Client: Which surface does the binder cover? My target is a DUF4440 domain-containing protein from Geodermatophilaceae, possibly just one domain of it, and I start from a 64-residue minibinder.

Target: MSRSHVDALNATLTQALEKNDSGLLASIYSPDARLLPPGSDPATGQGIQAYWQSVMDMGVTGGRLETVSLEERDDLAVEEGRYEMQVGSEVVDEGKYVVVHRRQPDGDWKLAIDIWNSNQSPQTPPTG

Starting binder: SMTKSERLLEIGKKNEKLRKIAKEFEDENGEASEEEAEKLIEKLQREMPEQPFRILMANLEINQ

Predicted starting complex, target first:
């Protein structure tokens, strides 16, 4: 089964990070999508773009996504993957995700549910 | 290289929410002491979502 639509959406996500373009990043989500980030309430609607803008504002300039598995049936696909978030050349976070992709009425695929968590311990307080 | 307080204020210039919070800790020249920067970080830890906060802290460590 071809996964070209998943690869294209993941490429757009990383390009949006590199361009500091939260509007482009938000565009890969369906209108009713749910973003489920670590340690936060779900984000929807305009909240999805706001969440990704906050990530970029903290210094993220890129990322890497690696699909581990993909199962697609009709208008749904479930992707499991690994991610890295980068500030310049430094990986500042890494973890794993599950994304539900849904084919839209116009035939394009969008992210419908996006949940991830970090492999790192939450909240290591920095001491100076 | 820049101090942690200098790095934090530079990042704050790029983020409206951070900039508003950081103003509470700036002196008249737009600077903060390292002690005030640490207090700001503690407030941000309480008020920010976990992942953006961890990203901020990792960013602050890169150029030490």
């Amino acid at each position: 089964m071809s996964r070209s639509h998943v690869d294209a959406l993941n490429a757009t996500l990383t390009q949006a990070l590199e361009k500091n373009d939260s509007g482009l990043l938000a565009s890969i989500y369906s209108p009713d999508a749910r973003l489920l980030p670590p340690g936060s309430d779900p984000a929807t609607g305009q909240g999805i773009q706001a969440y990704w803008q906050s990530v970029m504002d903290m210094g993220v300039t890129g990322g890497r996504l690696e699909t581990v598995s993909l199962e697609e049936r009709d208008d749904l696909a479930v992707e499991e993957g690994r991610y890295e978030m980068q500030v310049g050349s430094e990986v500042v976070d890494e973890g794993k995700y599950v994304v539900v992709h849904r084919r839209q009425p116009d035939g394009d695929w969008k992210l419908a549910i996006d949940i991830w968590n970090s492999n790192q311990s939450p909240q290591t307080p920095p001491t100076g | 290289s820049m101090t942690k307080s200098e790095r934090l204020l530079e990042i704050g210039k790029k983020n409206e929410k951070l900039r508003k919070i950081a103003k509470e800790f700036e002196d008249e020249n737009g600077e903060a002491s390292e002690e005030e920067a640490e207090k700001l970080i503690e407030k941000l830890q309480r008020e920010m979502p976990e992942q953006p906060f961890r990203i901020l802290m990792a960013n602050l460590e890169i150029n030490q």

Consultant: It covers a patch formed by a target helix bearing Tyr51, Val55 and Met58, strands bearing Met85, Val87, Asp93 and Trp116, and nearby loops. The binder meets it mostly with its fourth helix. Every structure here is modelled, and every binding outcome is predicted from those models, not measured.

Client: Each trial is compared with the best design so far, the baseline. Is predicted binding gained or reduced with Ile62Ala?

Consultant: Reduced. Binder Ile62, on the fourth helix, rests against target Val87 and Glu90. With alanine, no reliable bound arrangement emerges, so there are no new contacts to inspect. A lone methyl group is probably too short to cover that spot. Isoleucine stays.

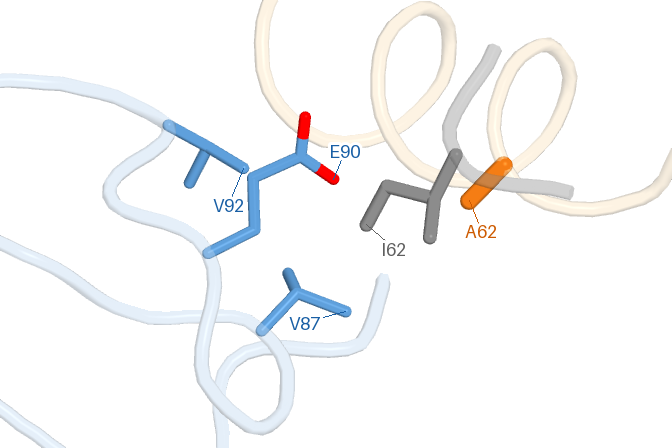
Ile62Ala near target Val87, Glu90 and Val92, with the old side chain gray, the new one orange and target residues blue. Only one of the repeated predictions is pictured each time, with dashes for its possible hydrogen bonds; a bond that most other predictions lack is treated as absent in the text.

Client: Is the Pro52Leu variant predicted to hold onto the target as well as before?

Consultant: Yes, and far better. Proline, early in the binder's fourth helix, touches target Tyr51 and Val55. Leucine keeps both and reaches Ser54 and Met58 too. It may help by covering more nonpolar surface, or by restoring the backbone NH that proline lacks. This becomes the baseline.

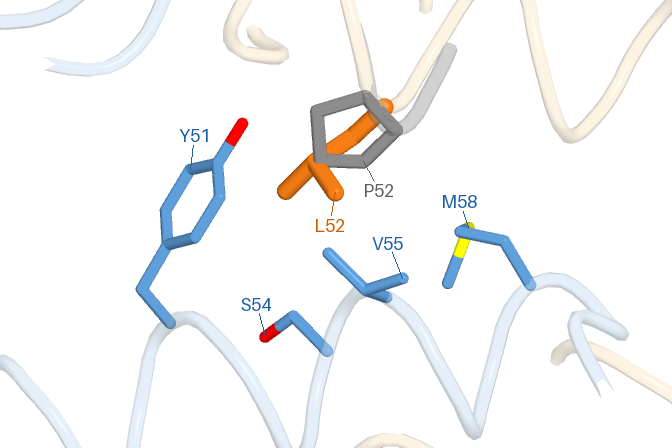
Pro52Leu with target Tyr51, Ser54, Val55 and Met58.

Client: What would you expect from Gln51Phe together with Glu61Arg?

Consultant: Expect roughly unchanged binding. Binder Gln51 lies against target Pro38, Met85 and Trp116 and hydrogen-bonds to Tyr51, Asp93 and Trp116. Phenylalanine gives up those bonds but keeps the packing and adds some against Asp93, perhaps an even trade. Binder position 61 has no lasting contact either way, while binder Asn59 gains packing against target Met58. The baseline stands.

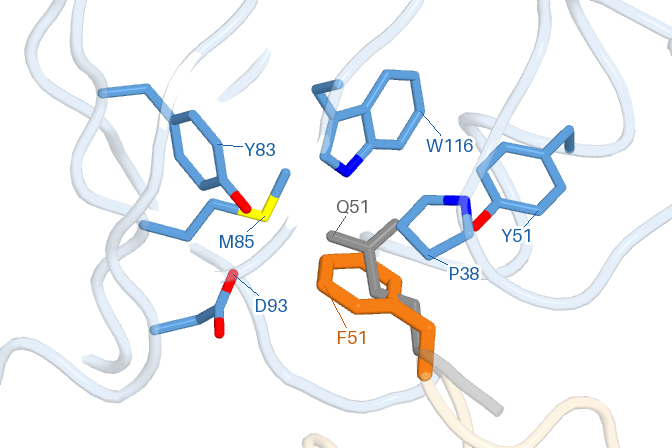
Gln51Phe among target Pro38, Tyr51, Tyr83, Met85, Asp93 and Trp116.

Client: Leu52Glu with Glu61Lys: keep or toss, on predicted binding?

Consultant: Either; it is about the same, so the baseline stays. Of leucine's target partners, glutamate retains only Met58, and binder position 61 still makes no stable contact. Binder Asn15 shifts from target Asp57 and Met58 to the Ser54 backbone, binder Pro49 meets target Gly39, and binder Gln51 bonds to target Tyr83. These may compensate, or leucine's advantage may lie largely in replacing proline.

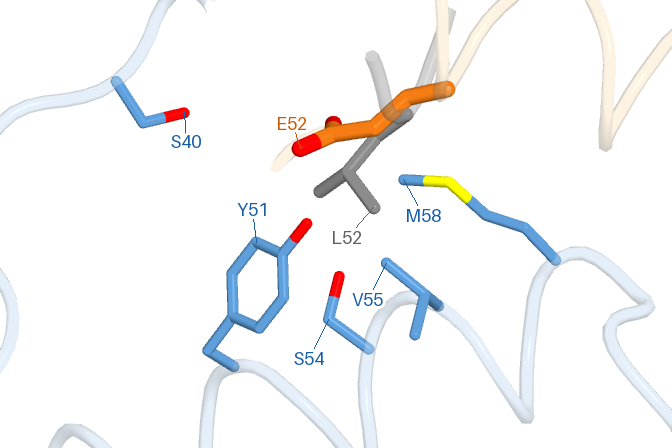
Leu52Glu with target Ser40, Tyr51, Ser54, Val55 and Met58.

Client: Does Arg54Lys with Asn59Gln reduce the binder's predicted affinity?

Consultant: Yes, sharply. In the baseline, binder Arg54 hydrogen-bonds to target Gln120, while binder Asn59 bonds to the backbone of target Met58 and leans on Val87. The variant has no dependable docked structure. Both substitutions look conservative, but they change a side chain's reach, which matters for hydrogen bonds. This trial cannot separate them, and neither is kept.

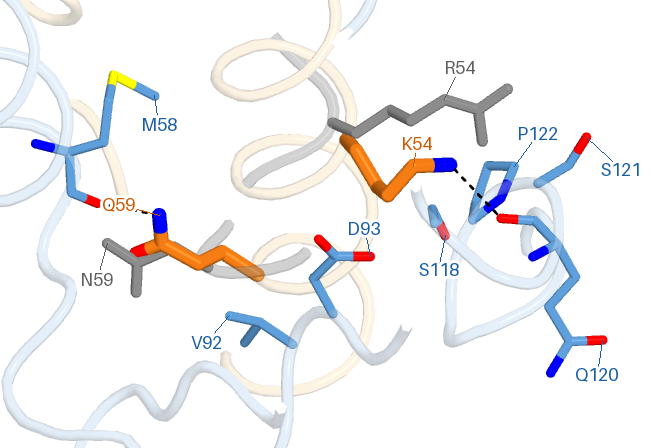
Arg54Lys and Asn59Gln near target Met58, Val92, Asp93 and Gln120.

Client: Should Ile11Phe with Asn59Val be considered a predicted downgrade?

Consultant: Yes, a large one. On the binder's first helix, Phe11 settles against target Met58, which isoleucine only grazes. Valine at binder position 59, however, loses the bond to the target's Met58 backbone and makes only glancing contact. Binder Asn15 also lets go of target Asp57 and Met58, despite added packing from binder Gln51 and Arg54. The lost hydrogen bonds are plausible causes. Both substitutions are dropped.

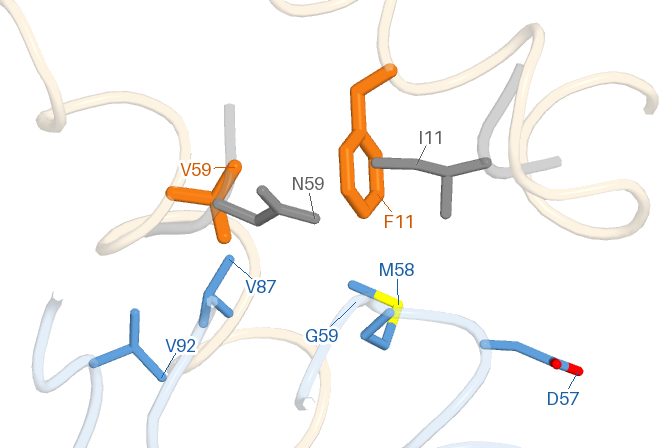
Asn59Val and Ile11Phe with target Asp57, Met58, Gly59, Val87 and Val92.

Client: Is modelled binding gained or reduced with Met48Trp and Pro49His?

Consultant: Greatly reduced. Both sit in the loop before the binder's fourth helix, where Met48 touches target Met58 and Pro49 skims target Gly39 and Ser40. The variant finds no convincing placement. Tryptophan may be too bulky, or losing proline may loosen the loop. The original loop stays.

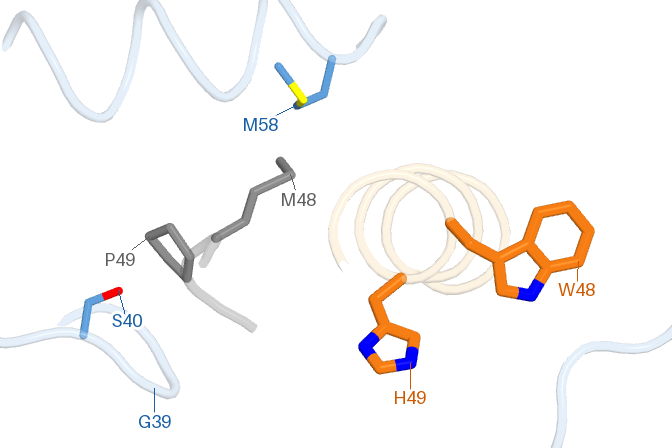
Pro49His and Met48Trp, laid onto the earlier design's pose, near target Gly39, Ser40 and Met58.

Client: With Glu50Ile and Leu56Ala, is the binder expected to hold on as well?

Consultant: No, less well. At the start of the binder's fourth helix, Ile50 lies against target Pro38, which glutamate only brushes. Binder Ala56 still touches target Met58, as leucine does. The contacts don't explain the loss, though alanine offers less surface to bury. Neither is kept.

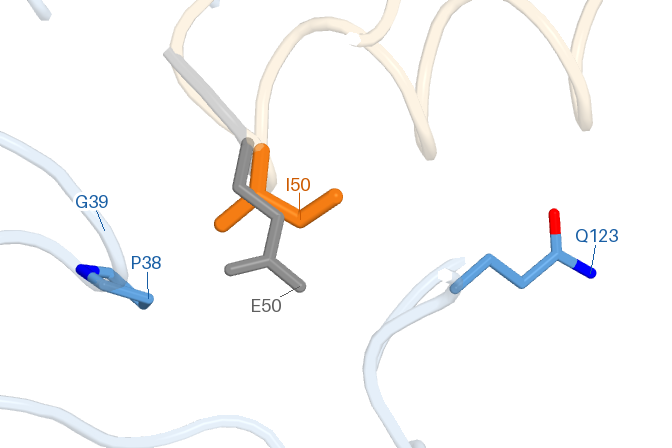
Glu50Ile with target Pro38, Gly39 and Gln123.

Client: What would you expect if Asn15Asp and Ala32Leu were applied?

Consultant: Expect much stronger binding, and this becomes the baseline. Binder Asn15, in a loop, hydrogen-bonds to target Ser54 and Asp57. Aspartate keeps the packing against target Asp57 and Met58 but loses those bonds and brings two negative charges close together. Binder loop position 32 has no persistent contact before or after. The contacts don't account for the gain, and neither substitution can take the credit alone.

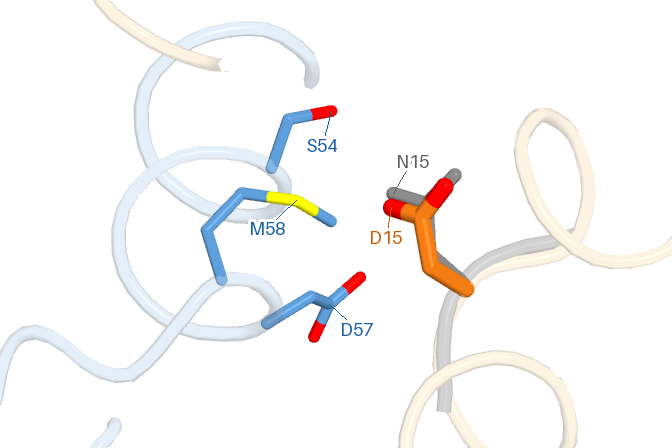
Asn15Asp with target Ser54, Asp57 and Met58.

Client: Arg46Lys: keep or toss, going by the predictions?

Consultant: Either; binding is about the same. This position on the binder's third helix makes no lasting target contact with either residue, and the positive charge is preserved. Arginine stays.

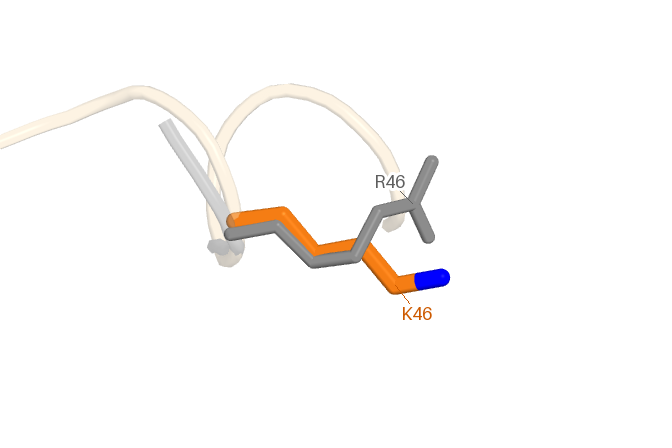
Arg46Lys, with no target residue close enough to be drawn.

Client: Does Ser5Ala with Ile62Leu lower the computed affinity?

Consultant: No, it leaves it about as is. Position 5, on the binder's first helix, stays clear of sustained contact. Binder Leu62 covers target Val87 and Glu90 just as isoleucine does, consistent with their equal size and nonpolar character. The baseline is unchanged.

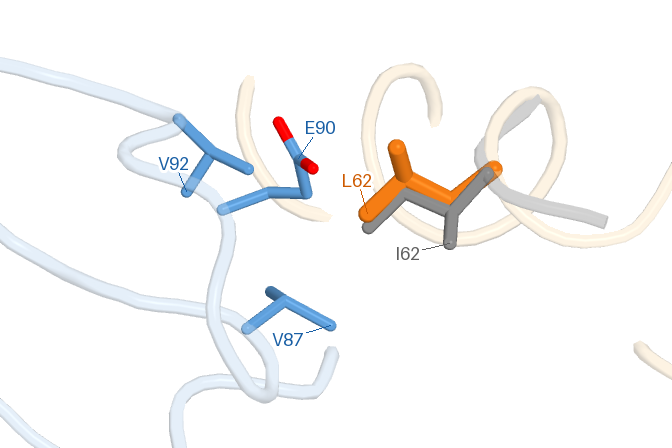
Ile62Leu with target Val87, Glu90 and Val92.

Client: Would Gln51Phe on its own be a predicted downgrade?

Consultant: No, essentially a lateral move. The ring again replaces glutamine's hydrogen bonds with packing against target Pro38, Met85, Asp93 and Trp116. With no accompanying substitution, this suggests that the pocket accepts either a polar amide or an aromatic ring. Glutamine stays.

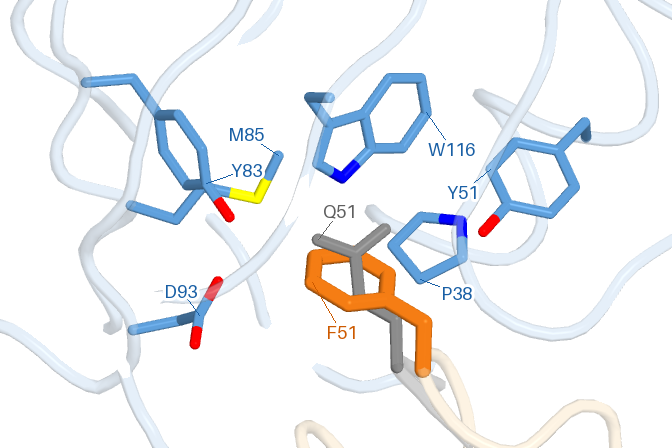
Gln51Phe beside target Pro38, Tyr51, Tyr83, Met85, Asp93 and Trp116.

Client: Is predicted binding gained or reduced with Arg54Asn and Asn59Arg?

Consultant: Reduced, by a lot. Binder Arg54 bonds to target Gln120 and the Ser121 backbone, whereas the shorter asparagine holds no contact. Binder Arg59 preserves the bond to the target's Met58 backbone and packs against Met58 and Val87. Elsewhere, binder Asp15 and Leu18 leave target Met58, while binder Glu50 and Ile55 pick up target Gly39 and Val92, respectively. Lost reach at binder position 54 may matter, as may the bulk at 59. Both are dropped.

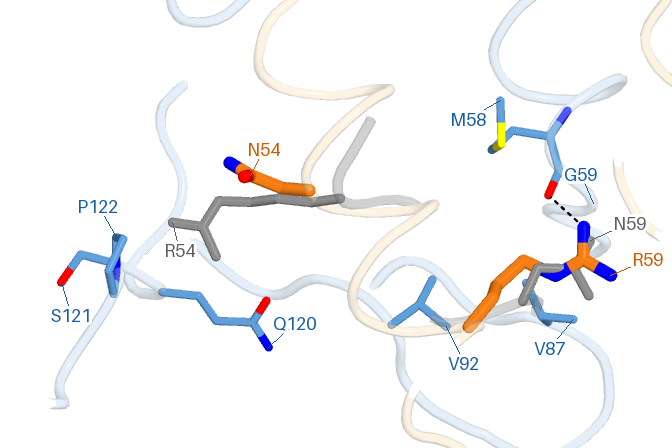
Asn59Arg and Arg54Asn near target Met58, Val87, Gln120 and Ser121.

Client: Does the variant with Asn59Thr and Ile62Val hold on as well in the model?

Consultant: No, less well. Binder Thr59 maintains the bond to the target's Met58 backbone and adds contact with Gly59. Binder Val62, a carbon smaller than isoleucine, hardly reaches target Val87 and Glu90. That echoes the alanine result, although threonine may share the blame. The baseline stands.

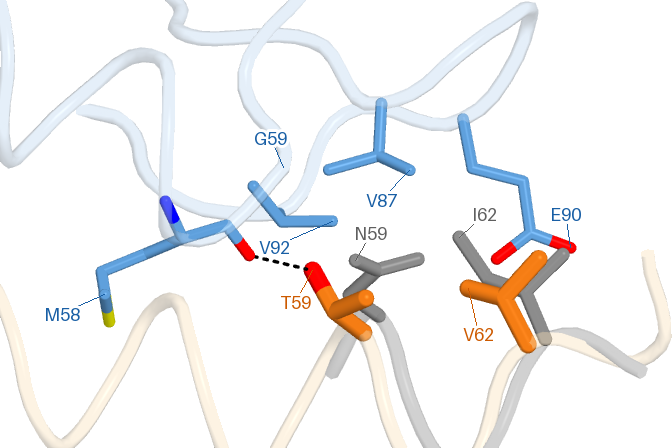
Asn59Thr and Ile62Val with target Met58, Gly59, Val87, Glu90 and Val92.

Client: What would you expect from Ile55Val plus Ile62Phe?

Consultant: Expect much weaker binding. Midway along the binder's fourth helix, Val55 still meets target Met58 and Val60, though with less bulk than isoleucine. Binder Phe62 keeps target Glu90 but loses Val87. A smaller residue may underfill one spot, or a flat ring may fit the other poorly. Neither is carried forward.

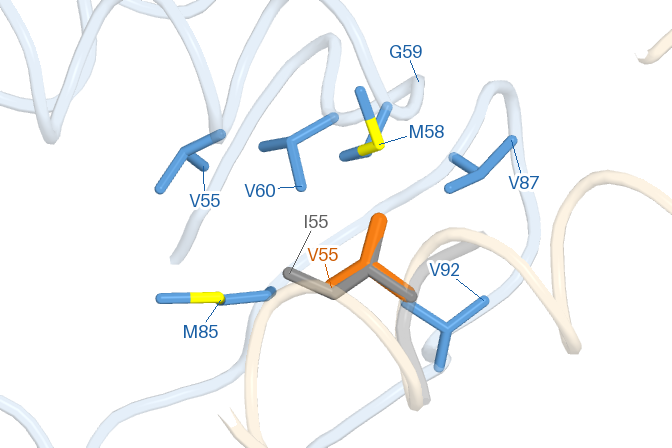
Ile55Val among target Val55, Met58, Val60, Met85, Val87 and Val92.

Client: Lys14Arg with Arg54Lys: keep or toss, for predicted binding?

Consultant: Either; it hardly changes, so the baseline remains. On the binder's first helix, Arg14 packs against target Asp57 and bonds to its backbone, where lysine makes only slight contact. Binder Lys54 gives up target Ser121, keeps Gln120, and adds a bond to Ser118 and a salt bridge with Asp93. Lysine can evidently serve here, which casts suspicion on Asn59Gln in the earlier pairing, though the surrounding sequence differs.

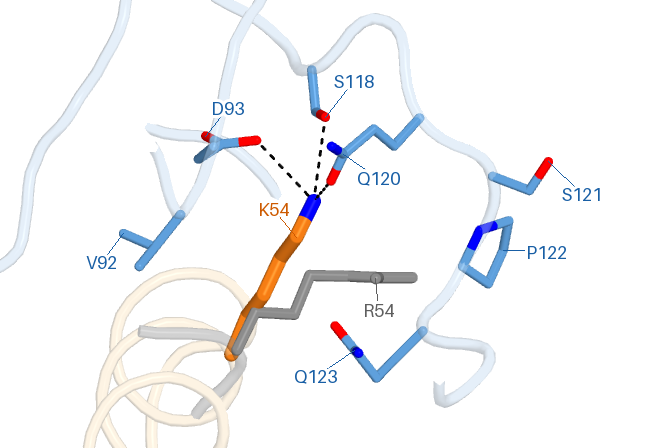
Arg54Lys near target Asp93, Ser118, Gln120 and Ser121.

Client: Does Arg7Phe with Ile62Leu reduce the predicted affinity?

Consultant: No, it raises it, and this becomes the baseline. Binder Leu62 matches isoleucine's contacts with target Val87 and Glu90. Position 7, on the binder's first helix, has no stable contact as arginine or phenylalanine. Since Ile62Leu is neutral alongside Ser5Ala, Arg7Phe is the likelier contributor, perhaps through the binder's own fold, but the contacts give no explanation.

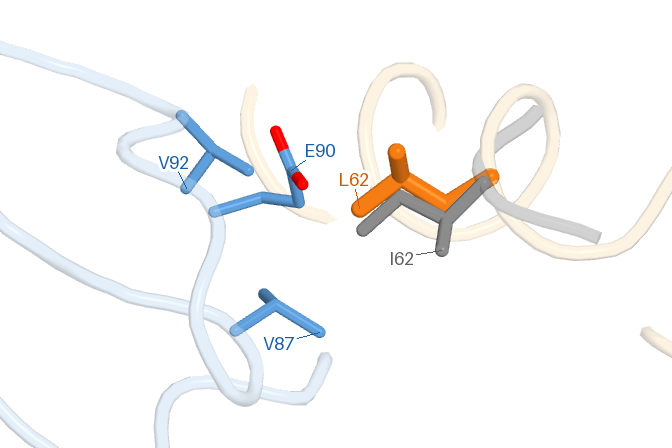
Ile62Leu beside target Val87, Glu90 and Val92.

Client: Should Glu38Lys with Glu42Arg count as a predicted downgrade?

Consultant: No, a lateral move. Both reverse a charge on the binder's third helix, and neither position engages the target before or after, which probably explains the indifference. The glutamates stay.

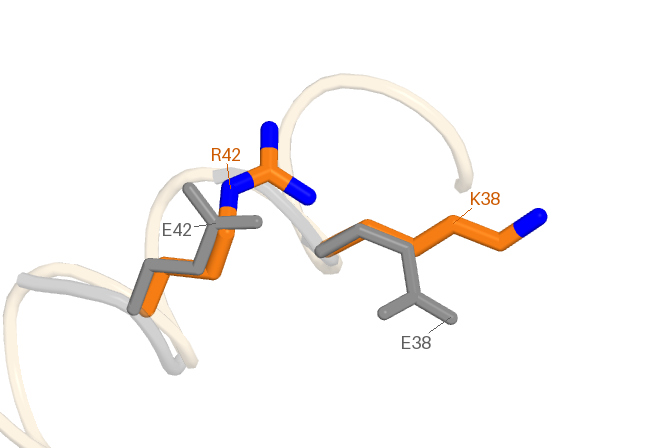
Glu42Arg and Glu38Lys, with no target residue near enough to be drawn.

Client: Is computed binding gained or reduced with Asp15Phe and Arg54Gln?

Consultant: Strongly reduced. Binder Phe15 removes the charge beside target Asp57 and packs against Ser54, Asp57 and Met58. Binder Arg54 forms a salt bridge with target Asp93 in this baseline, and neutral glutamine loses it, only skimming target Ser121, Pro122 and Gln123. Binder Lys14 gains target Asp57, while binder Leu18 loses target Met58. The missing positive charge is a plausible cause, though phenylalanine may contribute. Neither is kept.

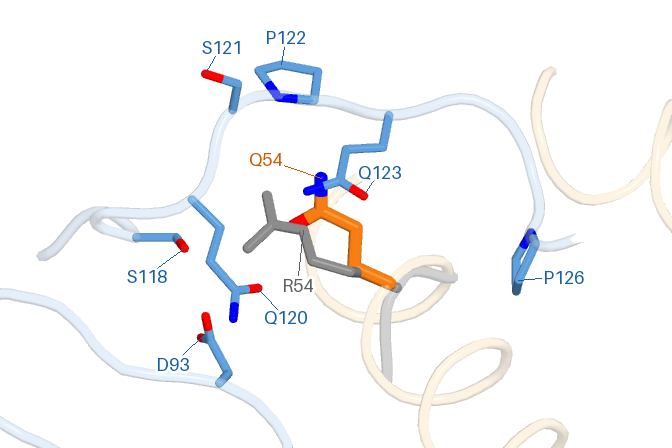
Arg54Gln near target Asp93, Ser118, Gln120, Ser121, Pro122 and Gln123.

Client: Which design comes out best overall?

Consultant: The one carrying Arg7Phe, Asn15Asp, Ala32Leu, Pro52Leu and Ile62Leu. It is predicted to bind far better than the start, with a confidently modelled interface.

Final binder: SMTKSEFLLEIGKKDEKLRKIAKEFEDENGELSEEEAEKLIEKLQREMPEQLFRILMANLELNQ

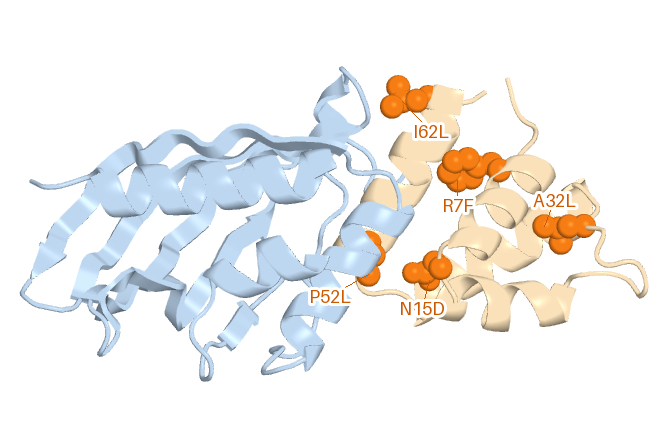
The whole final complex, with the target pale blue, the binder pale orange and side chains that differ from the start as orange spheres.

Client: So what does this target want from a binder?

Consultant: The predictions favor a helix laid across the patch, with nonpolar side chains gathered around target Met58: binder Leu18, Met48, Leu52, Ile55 and Leu56. Leucine clearly beats proline at binder position 52, although glutamate is tolerated alongside Glu61Lys. Further along, binder Ala58 meets target Val92, and binder position 62 favors leucine or isoleucine against target Val87 and Glu90.

For polar contacts, they favor a long, positive side chain at binder position 54, near target Asp93 and Gln120, and asparagine at binder position 59, bonding to the target's Met58 backbone. Every variant replacing that asparagine fares worse, though each carries another substitution. Binder position 51 takes glutamine or phenylalanine beside target Trp116. Binder Phe7, Asp15 and Leu32 are worth retaining, even though their contacts don't explain the gains.

The predictions argue against alanine at binder position 62. On the weaker evidence of paired substitutions, they also discourage valine or phenylalanine there, neutral amides at 54, shrinking Ile55 or Leu56, and bulky replacements in the binder's Met48–Pro49 loop.